Engineer: The target is ribonuclease VapC2 from Rickettsia felis: MIYMLDTNICVYAINKHPDSYYNNLELLAKNNTIAISSIVLAELQYGVSKSKKKEQNQSKLDIFLSRLEIIDFSAKCTFYYGELRTELEQKGLIIGNNDLLIASHAIAENATLVTNNIKEFKRIPNLILENWDK

The starting antibody Fv, numbered sequentially along each chain, is: VH: EVQLVQSGAEVKKPGESLKISCKGSGYTKSVRMDGWVRQMPGKGLEWMGIIFPKIERIRYSPSFQGQVTISADKSITTAYLQWSSLKASDTAMYYCARRGSKFSDKEGVLWGQGTLVTVSS VL: DIVMTQTPLSSPVTLGQPASISCRSSQSLDASFGIFAMSWLQQRPGQPPRLLIYEASRRFSGVPDRFSGSGAGTDFTLKISRVEAEDVGVYYCMQFVYTHPTFGGGTKVEIK

Predicted complex (target, then binder):
């Protein structure tokens, strides 16, 4: 099974060292693939670029990235993006552009999206979610 | 089972170039984070550099910056260590070390069998 | 940047007796990642290094339980509860918390 992390989950795992997030990653990785979208990577890299300790934060990010898969947002994902965006617009639902790309990527990979932002992502059909709140 | 296989031993003369390789198998087939380590005869381990090819990042030890080139092939399956002009002082065993890709792999570093490089007149 | 200092340089041990190896880092190792702070490697004669302990105290898969690691901050210890003939070799501590890894100078364990 593929578990794809959203950006906030990654930030919590890198910066807070919360026991629950680290323990969840360890447990899931025993029998599953832990991954992120290249869209999530772009957001994480932006966070490093705007930070004061760029070299130290870049090293923390690179080490974290070495422990998981990075899946490129490929041409096949664009079909799911188009379908999803159209459906949400017809329902009058507003979702941030990056979140929509991330969700579309998870659907295209048949992955579970790990996120605490359940309220936003719950509105997306065929998206399997896992909440690590706390 | 995960294994790292390095290219075979090399006997070279000073001034010659050399490129040695490291290839993984299983779920570490892709180069995600590869370190290169030198061990001079009878000495300890020295870190040379690390490559993260998917994010196009290379970091060299200050002692080796400009002395060697670390790279990976376009398919990101093989990592390389390269000298443009070997010196006798480059005579050593060279290891690649690769981090497993899963959290459940005990966060360990896997080591290749080593490549002995001998540089003599 | 981070210097790892190992003691002793040589540890001759009678078969079946314990061995203890110390490693001190020049800076406190940031355990906030909990992922890559401190490792112990074993290098048997004529063989490449292999991982024994990671995260200061966690045994790598397939490592016998006679090996144990402990410590935090700047002070770390590897213990072998009962040395066996196959334990002969050089042991290294290694850190990978910031920018790049560094290694201790090694401790040779041998049977006397």
């Amino acid at each position: 099974m593929i578990y794809m992390l959203d950006t906030n989950i990654c930030v919590y795992a890198i910066n807070k060292h919360p026991d629950s997030y680290y323990n969840n990653l360890e447990l899931l990785a025993k029998n599953n693939t832990i991954a992120i979208s290249s869209i999530v990577l772009a957001e994480l890299q932006y966070g490093v670029s705007k930070s004061k300790k760029k070299e130290q934060n870049q090293s923390k990010l690179d080490i974290f990235l070495s422990r998981l898969e990075i899946i490129d947002f490929s041409a096949k994902c664009t079909f799911y993006y188009g379908e999803l965006r159209t459906e949400l617009e017809q329902k009058g639902l507003i979702i941030g552009n990056n979140d929509l790309l991330i969700a579309s990527h998870a659907i295209a990979e048949n992955a579970t999206l790990v996120t605490n932002n359940i309220k936003e992502f719950k509105r997306i059909p065929n998206l399997i979610l896992e909440n690590w709140d706390k | 089972e995960v294994q790292l296989v390095q290219s075979g031993a090399e006997v070279k003369k000073p001034g010659e170039s050399l490129k040695i390789s490291c290839k993984g198998s299983g779920y570490t087939k892709s180069v995600r984070m590869d370190g290169w380590v030198r061990q001079m005869p009878g000495k300890g381990l020295e870190w040379m550099g690390i490559i993260f090819p998917k994010i196009e990042r290379i970091r060299y030890s200050p002692s080796f910056q400009g002395q060697v080139t670390i790279s990976a092939d376009k398919s990101i399956t093989t990592a390389y260590l390269q000298w443009s002009s070997l010196k006798a002082s480059d005579t050593a065993m060279y290891y690649c070390a690769r981090r497993g890709s899963k959290f459940s792999d005990k966060e360990g570093v896997l080591w290749g069998q080593g490549t002995l490089v001998t540089v003599s007149s | 940047d981070i210097v790892m200092t190992q003691t002793p340089l040589s540890s001759p041990v009678t078969l079946g007796q314990p061995a203890s190896i110390s490693c001190r880092s020049s800076q406190s190792l940031d355990a906030s990642f909990g992922i890559f702070a401190m490792s112990w490697l074993q290098q048997r004669p004529g063989q490449p290094p292999r991982l024994l302990i990671y995260e200061a105290s966690r045994r790598f898969s397939g490592v016998p339980d006679r090996f144990s690691g402990s410590g935090a901050g700047t002070d770390f210890t590897l213990k072998i509860s009962r040395v066996e003939a196959e334990d002969v070799g050089v042991y290294y501590c290694m850190q990978f918390v910031y920018t790049h890894p560094t290694f201790g100078g090694g401790t040779k364990v041998e049977i006397k």

All structures and binding outcomes here are computer predictions, not measurements.

In the first round, do VH R99E, VH S104I and VL Y98S favour or disfavour binding?

Analyst: They are predicted to do neither, so the starting design stays. VH E99 turns a like-charge encounter with target R67 into a salt bridge, but gives up a hydrogen bond to target S66. VH I104 loses target A29 and K30, and VL S98 trades packing on target Q56 for a backbone hydrogen bond to S59. The pose shifts, and gains may offset losses.

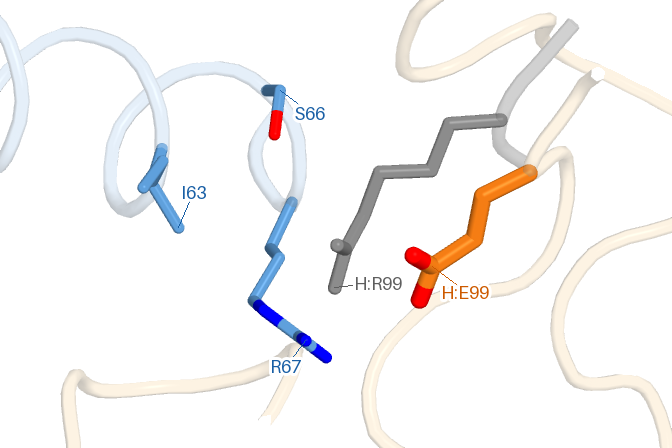
VH R99E near target I63, S66 and R67, with the old side chain gray, the new one orange and target residues blue. Each close-up shows one of several predicted models, with close polar atoms joined by dashes; the discussion ignores those that don't recur across predictions.

Engineer: Does a variant with VH R32Y, VH K102V, VL Y98T and VL T99R gain or lose affinity?

Analyst: Neither; predicted affinity is about the same, and nothing is kept. VH Y32 loses the salt bridge to target E69, while VL R99 forms one with target D62 as VH R59 loses its own. VH V102 adds a backbone hydrogen bond to target R67, and the smaller VL T98 no longer rests against target Q56.

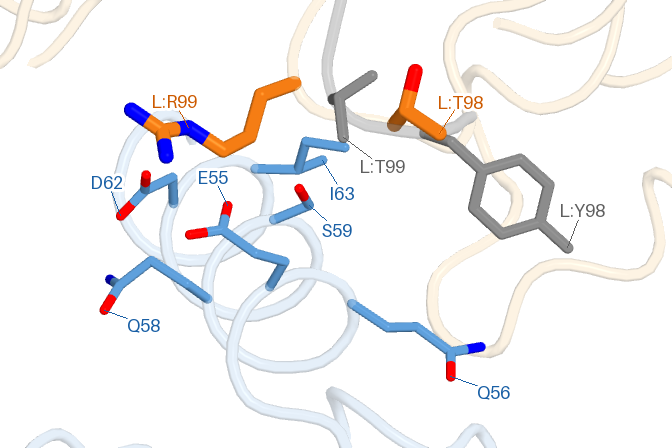
VL T99R and Y98T with target E55, Q56, Q58, S59, D62 and I63.

Engineer: How do VH R59Q, VL G34I and VL Y98Q change affinity?

Analyst: They are expected to leave it unchanged, so the start still stands. VH Q59 holds target D62 by a hydrogen bond instead of a salt bridge. VL I34 adds hydrophobic contact with target I63, while VL Q98 only grazes target Q56, where tyrosine packs.

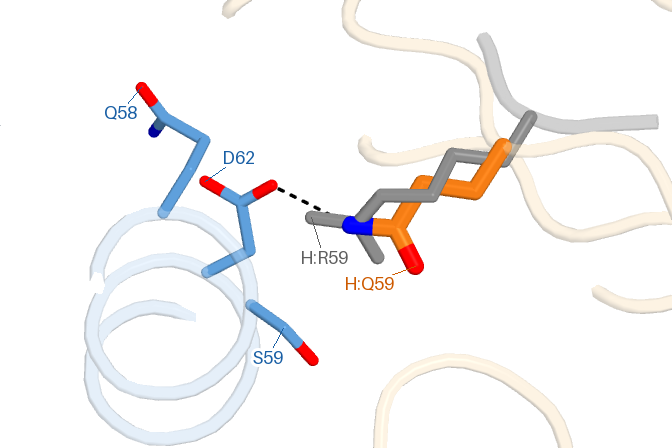
VH R59Q beside target Q58, S59 and D62.

Engineer: Do VH R57H, R59H and F103M weaken or strengthen the grip?

Analyst: The modelled grip is essentially unchanged, and they are set aside. Both histidines hydrogen-bond to target D62 in place of salt bridges, suggesting that this acid accepts other polar partners. VH M103 keeps the ring's contacts with target L25, A29 and R67, exchanging F64 for I34.

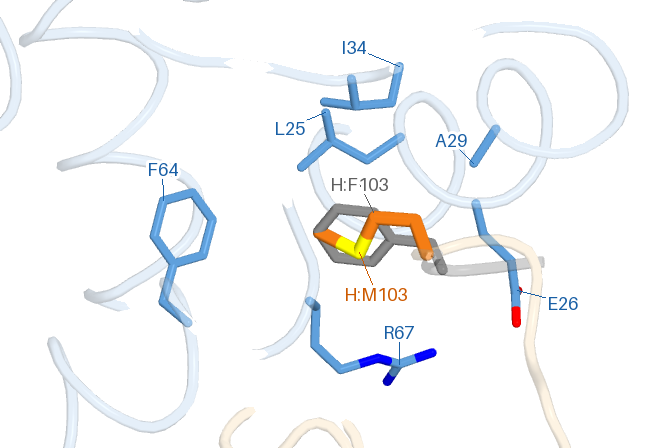
VH F103M among target L25, E26, A29, I34, F64 and R67.

Engineer: Comment on whether VH R59E, R99E and F103E, with VL G34S, favour binding.

Analyst: They make no clear predicted difference and are not kept. VH E99 pairs with target R67, but VH E59 puts an acid beside target D62, and VH E103 leaves the hydrophobic patch around target L25 and F64. VL S34 has no lasting contact, and the pose moves. The contacts do not explain why these losses cost so little.

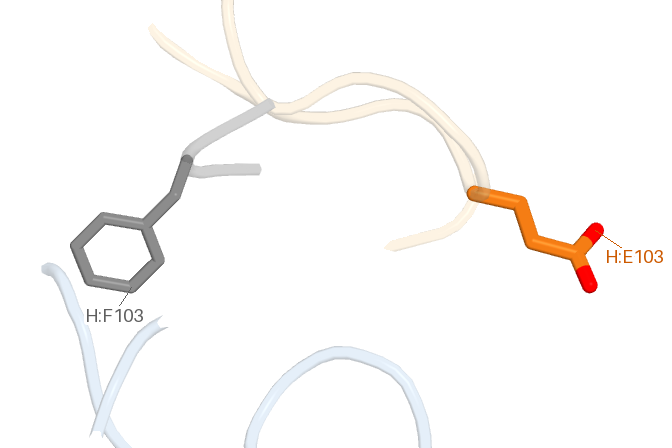
VH F103E, with the old binder laid onto the new pose and no target residue near enough to draw.

Engineer: Tell me whether the VL G34V, I35T and E55F variant gains or loses affinity.

Analyst: Computed affinity stays level, so the starting design remains. VL T35 keeps its packing on target Y22 and R67 and adds a hydrogen bond to the latter, while VL V34 finds no steady partner. VL F55 removes an acid near target E26, but the salt bridge from VL R58 to that residue also goes.

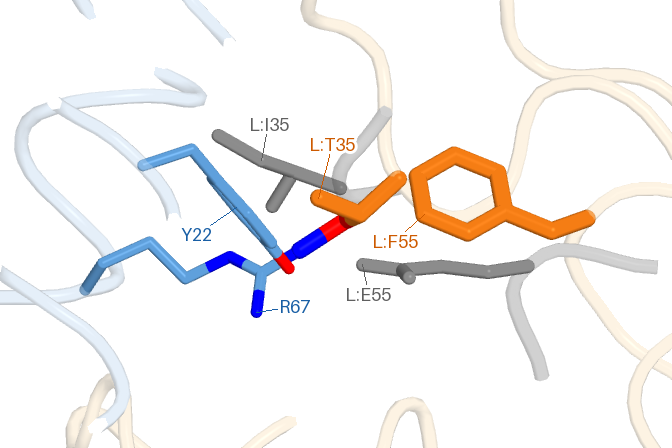
VL I35T and E55F with target Y22 and R67.

Engineer: What do VH I55N, K102R, S104G and V109L do to affinity?

Analyst: They raise predicted affinity, and all four enter the best design so far. VH N55 hydrogen-bonds to target D62, plausibly suiting that acid better than isoleucine does, and packs on target L65. VH R102 gains a salt bridge to target E69 and a backbone hydrogen bond to R67. VH G104 leaves target A29 and K30 for a backbone bond to E26, while VH 109 still has no steady contact. No single replacement can take the credit.

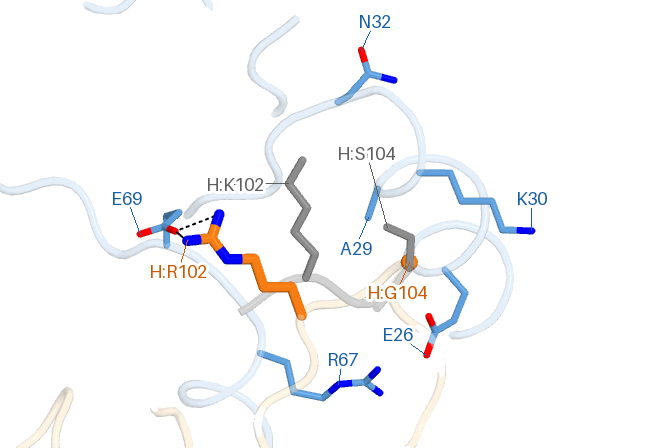
VH S104G and K102R with target E26, A29, K30, N32, R67 and E69.

Engineer: Is the grip weaker or stronger with VH F52V, VH R102E and VL F33D?

Analyst: It is predicted to be far weaker, so they are dropped. No reliable pose emerges, leaving only the old contacts as a guide. The variant removes rings from target D62, I63 and K60, and VH E102 may repel target E69, the arginine's partner.

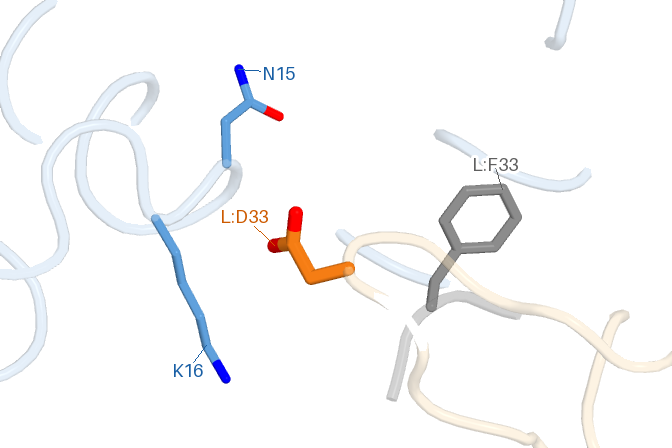
VL F33D with target N15 and K16, the old binder laid onto the new pose.

Engineer: Do VH R59H, R99D and F103V favour or disfavour binding?

Analyst: Neither, by prediction; the best design so far stays. In a shifted pose, VH H59 bonds to target D62 instead of the E55 backbone, and VH D99 loses contact with target R67. VH V103 swaps the ring's broad packing for target K30 alone. Relief of charge repulsion at VH 99 might compensate.

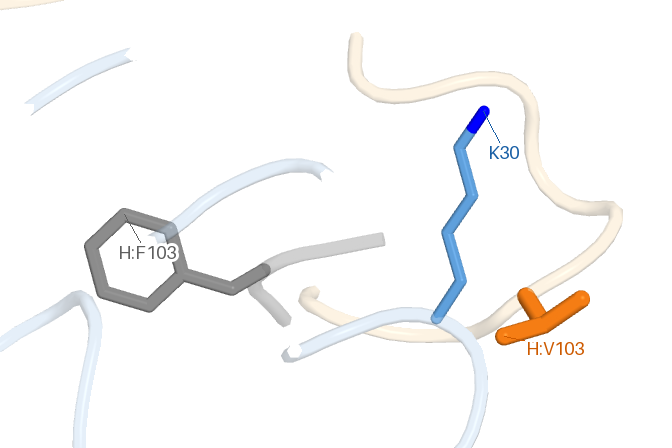
VH F103V with target K30, the old binder laid onto the new pose.

Engineer: Is affinity gained or lost with VH R32N, VH S101L and VL F33P?

Analyst: Predicted affinity falls, and the set is discarded. VH N32 gains a hydrogen bond to the target S66 backbone, and VH L101 adds packing on target R67. However, VL P33 meets target N15 instead of K60, and VH F52 comes off target I63. The displaced pose may outweigh the local gains.

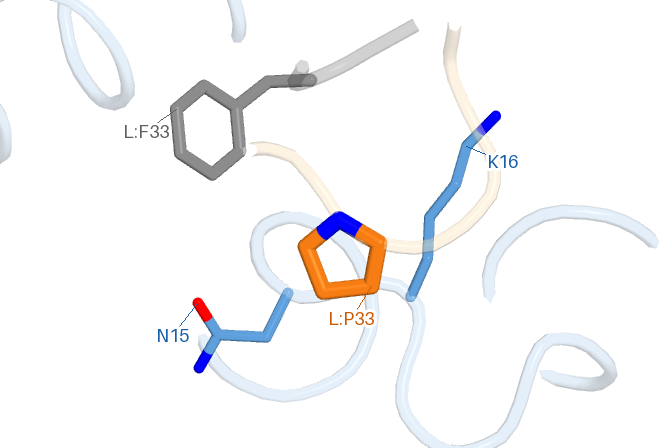
VL F33P with target N15 and K16, the old binder laid onto the new pose.

Engineer: How does affinity respond to VH R57K, VH R59L and VL G34Q?

Analyst: It is expected to drop, so none carries forward. VH K57 keeps the salt bridge to target D62 but loses Q58. VH L59 trades a hydrogen bond to the target E55 backbone for packing on I63, and VL Q34 bonds to target K16. As the pose shifts, VH F52 slides from target D62 and I63 to S66, which may contribute.

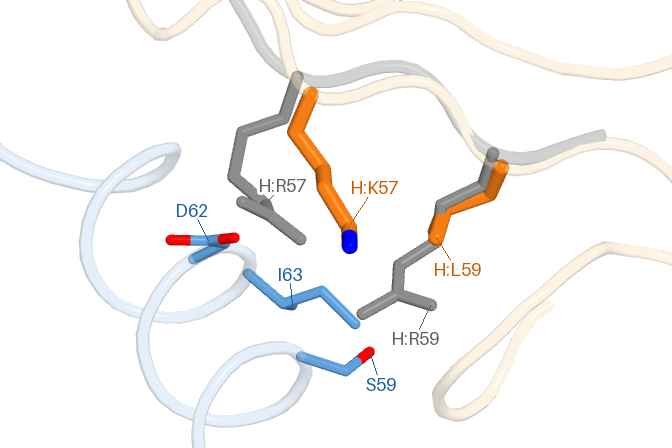
VH R59L and R57K with target S59, D62 and I63, the old binder laid onto the new pose.

Engineer: Do VH R57H, VH R99L and VL Y98D loosen or tighten the grip?

Analyst: The computed grip hardly changes, and they are not adopted. VH H57 replaces the salt bridge with hydrogen bonds to target Q58 and D62. VH L99 loses both packing and charge repulsion at target R67, while VL D98 merely brushes the tyrosine's partners, target Q56 and S59. These effects may balance in the altered pose.

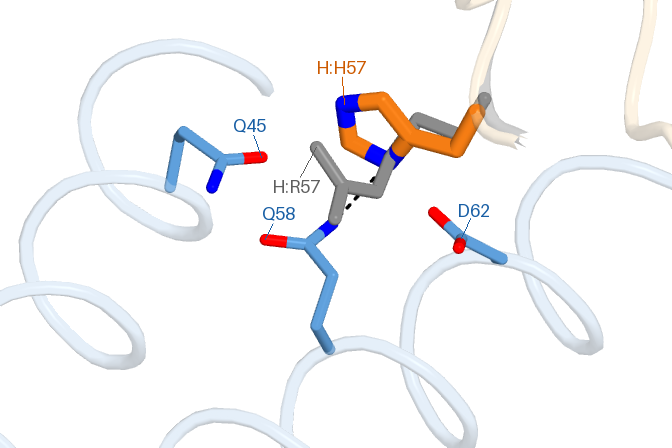
VH R57H beside target Q45, Q58 and D62.

Engineer: Is binding favoured or disfavoured by VH S101L, VH R102P and VL Y98D?

Analyst: It is strongly disfavoured in the prediction, with no trustworthy pose, so the best design so far stands. Proline at VH 102 cannot form the salt bridge to target E69. It also restricts the backbone and lacks an amide hydrogen, which could disturb the loop's bonds to target R67, though its effect is not isolated.

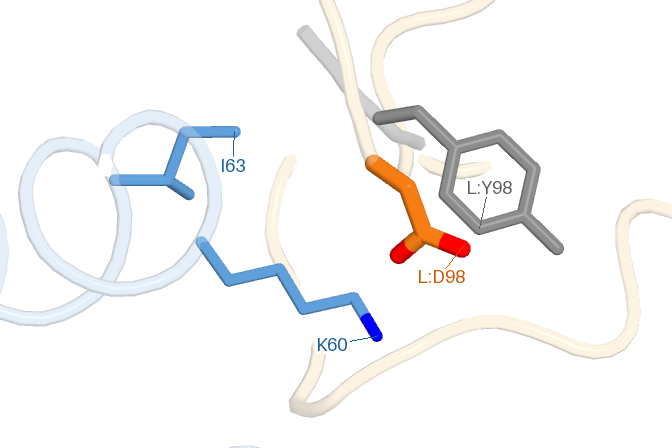
VL Y98D with target K60 and I63, the old binder laid onto the new pose.

Engineer: Does the VH R32V, F52A and R102Q variant gain or lose affinity?

Analyst: It loses a great deal of predicted affinity and is dropped. Its placement is too uncertain to give new contacts. VH R32 has little contact to lose, so likelier causes are removing the VH F52 ring from target D62 and I63 and the VH R102 charge from target E69.

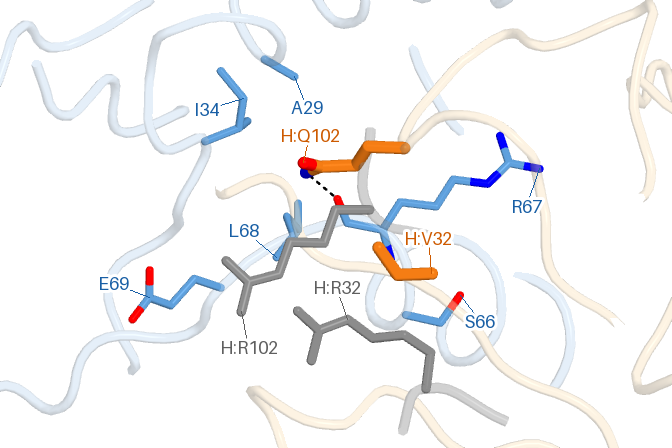
VH R102Q and R32V with target A29, I34, S66, R67, L68 and E69.

Engineer: How do VH R32H, VH F52W, VL Y98T and VL T99Y change affinity?

Analyst: They lower modelled affinity sharply and are not kept. VH W52 retains target D62 and I63 and adds S66, which VH 32 still only skims. VL T98 moves from target Q56 and S59 to K60, and VL Y99 leaves target E55 to take over those partners. VH N55 loses its bond to target D62 and its packing on L65, so the larger ring may disturb its neighbours, but the contacts hardly explain so large a fall.

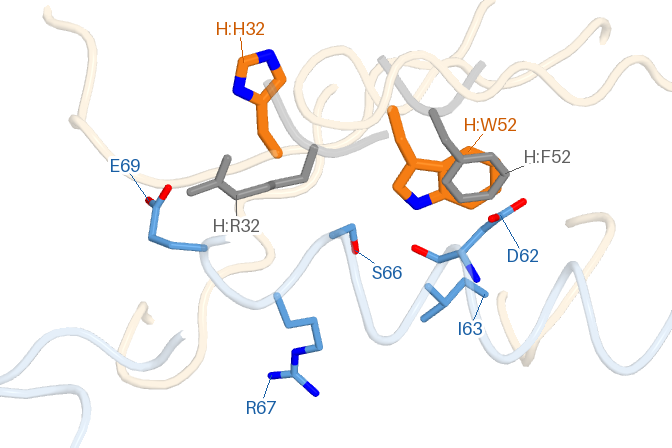
VH F52W and R32H with target D62, I63, S66, R67 and E69.

Engineer: Do VH V31N, S101L and E107K weaken or strengthen the grip?

Analyst: They strengthen the predicted grip and join the best design so far. Where valine has no steady contact, VH N31 hydrogen-bonds to the backbone of target S66 and L68. VH L101 adds packing on target S66 and keeps its backbone bond to R67. VH K107 turns repulsion with target E26 into a salt bridge, while doing the reverse at R67. VH S101L also appears in two losing rounds, so its value may depend on its companions.

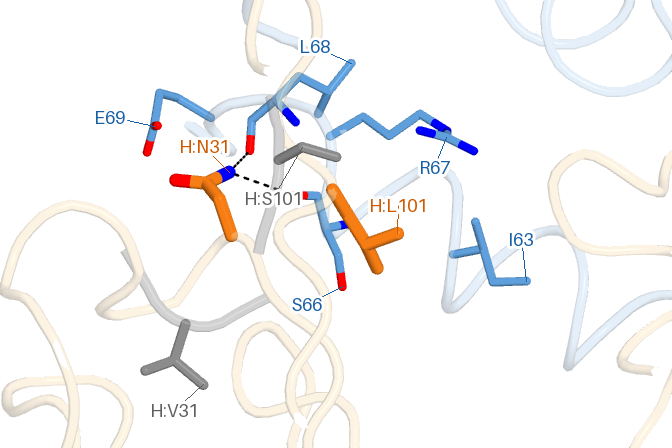
VH V31N and S101L with target I63 and S66 to E69, the old binder laid onto the new pose.

Engineer: Do VH N31K, VH K54S and VL F33Q favour or disfavour binding?

Analyst: They heavily disfavour predicted binding and are discarded. VH K31 gains a salt bridge to target E69 but loses the asparagine's bonds to the target backbone. VH S54 reaches only target S66, whereas lysine also engages target L65, L68, E69 and I70. VL Q33 bonds to target K60, which the ring only grazes. The pose shifts and VH G104 and K107 lose their bonds to target E26, suggesting that the disruption spreads.

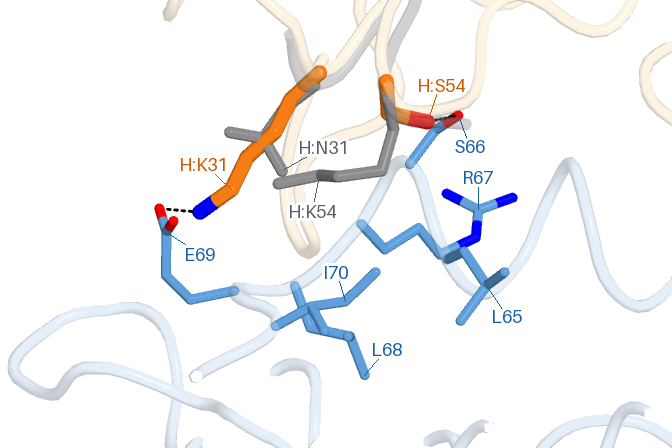
VH N31K and K54S along target L65 to I70.

Engineer: Does a variant with VH E56S, VH R102K and VL I35G gain or lose affinity?

Analyst: It gains slightly in predicted affinity, and all three are kept. VH 56 has no steady contact either way. VH R102 by now sits only loosely against the target, as does the lysine replacing it, and VL G35 gives up packing on target Y22. The contacts do not account for the small gain.

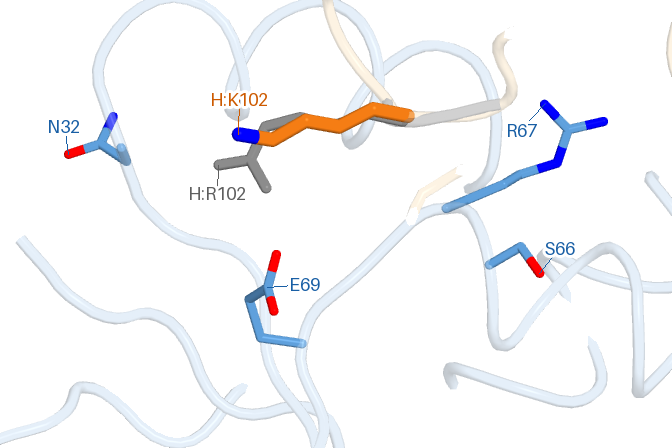
VH R102K near target N32, S66, R67 and E69.

Engineer: Which design is best overall?

Analyst: That one, which is predicted to bind far better than the start and has a confidently modelled interface. It carries VH V31N, I55N, E56S, S101L, S104G, E107K and V109L, plus VL I35G, with VH 102 back to lysine: VH: EVQLVQSGAEVKKPGESLKISCKGSGYTKSNRMDGWVRQMPGKGLEWMGIIFPKNSRIRYSPSFQGQVTISADKSITTAYLQWSSLKASDTAMYYCARRGLKFGDKKGLLWGQGTLVTVSS VL: DIVMTQTPLSSPVTLGQPASISCRSSQSLDASFGGFAMSWLQQRPGQPPRLLIYEASRRFSGVPDRFSGSGAGTDFTLKISRVEAEDVGVYYCMQFVYTHPTFGGGTKVEIK

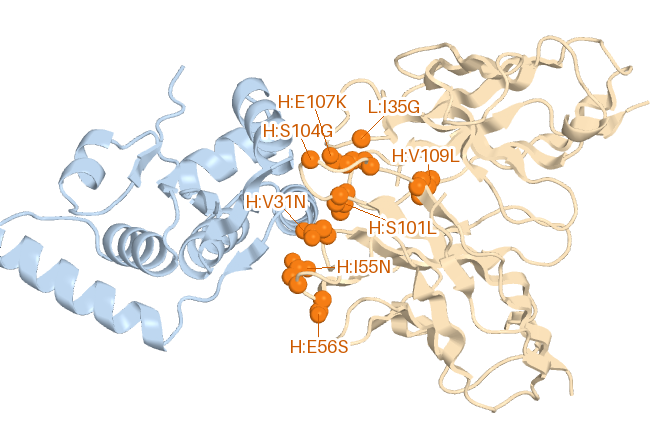
The final complex, with the target pale blue, the binder pale orange and side chains that differ from the start as orange spheres.

Engineer: What does this target want from a binder?

Analyst: The predictions favour polar partners around target D62, here VH N55, R57 and R59, beside a phenylalanine at VH 52 that covers target I63. Along target L65 to I70, they favour an amide at VH 31 and a long, basic side chain at VH 54, both bonding to the target backbone, with VH L101 against target S66. Target E26 is met by the backbone of VH G104 and a positive charge at VH 107. VH F103 covers the patch around target Y22, L25 and F64, although variants replacing it hold level.

Every round combines replacements, so the warnings are inferences. Each set that replaces VH F52 or VL F33, the ring against target I14, K60 and I63, fares worse, as does the set changing VH N31 and K54. Glutamate, proline and glutamine at VH 102 accompany large losses, yet valine appears in a neutral round, so a positive charge there may not be essential. The predictions favour keeping those two rings and the backbone hydrogen bonds over trading them for an extra salt bridge.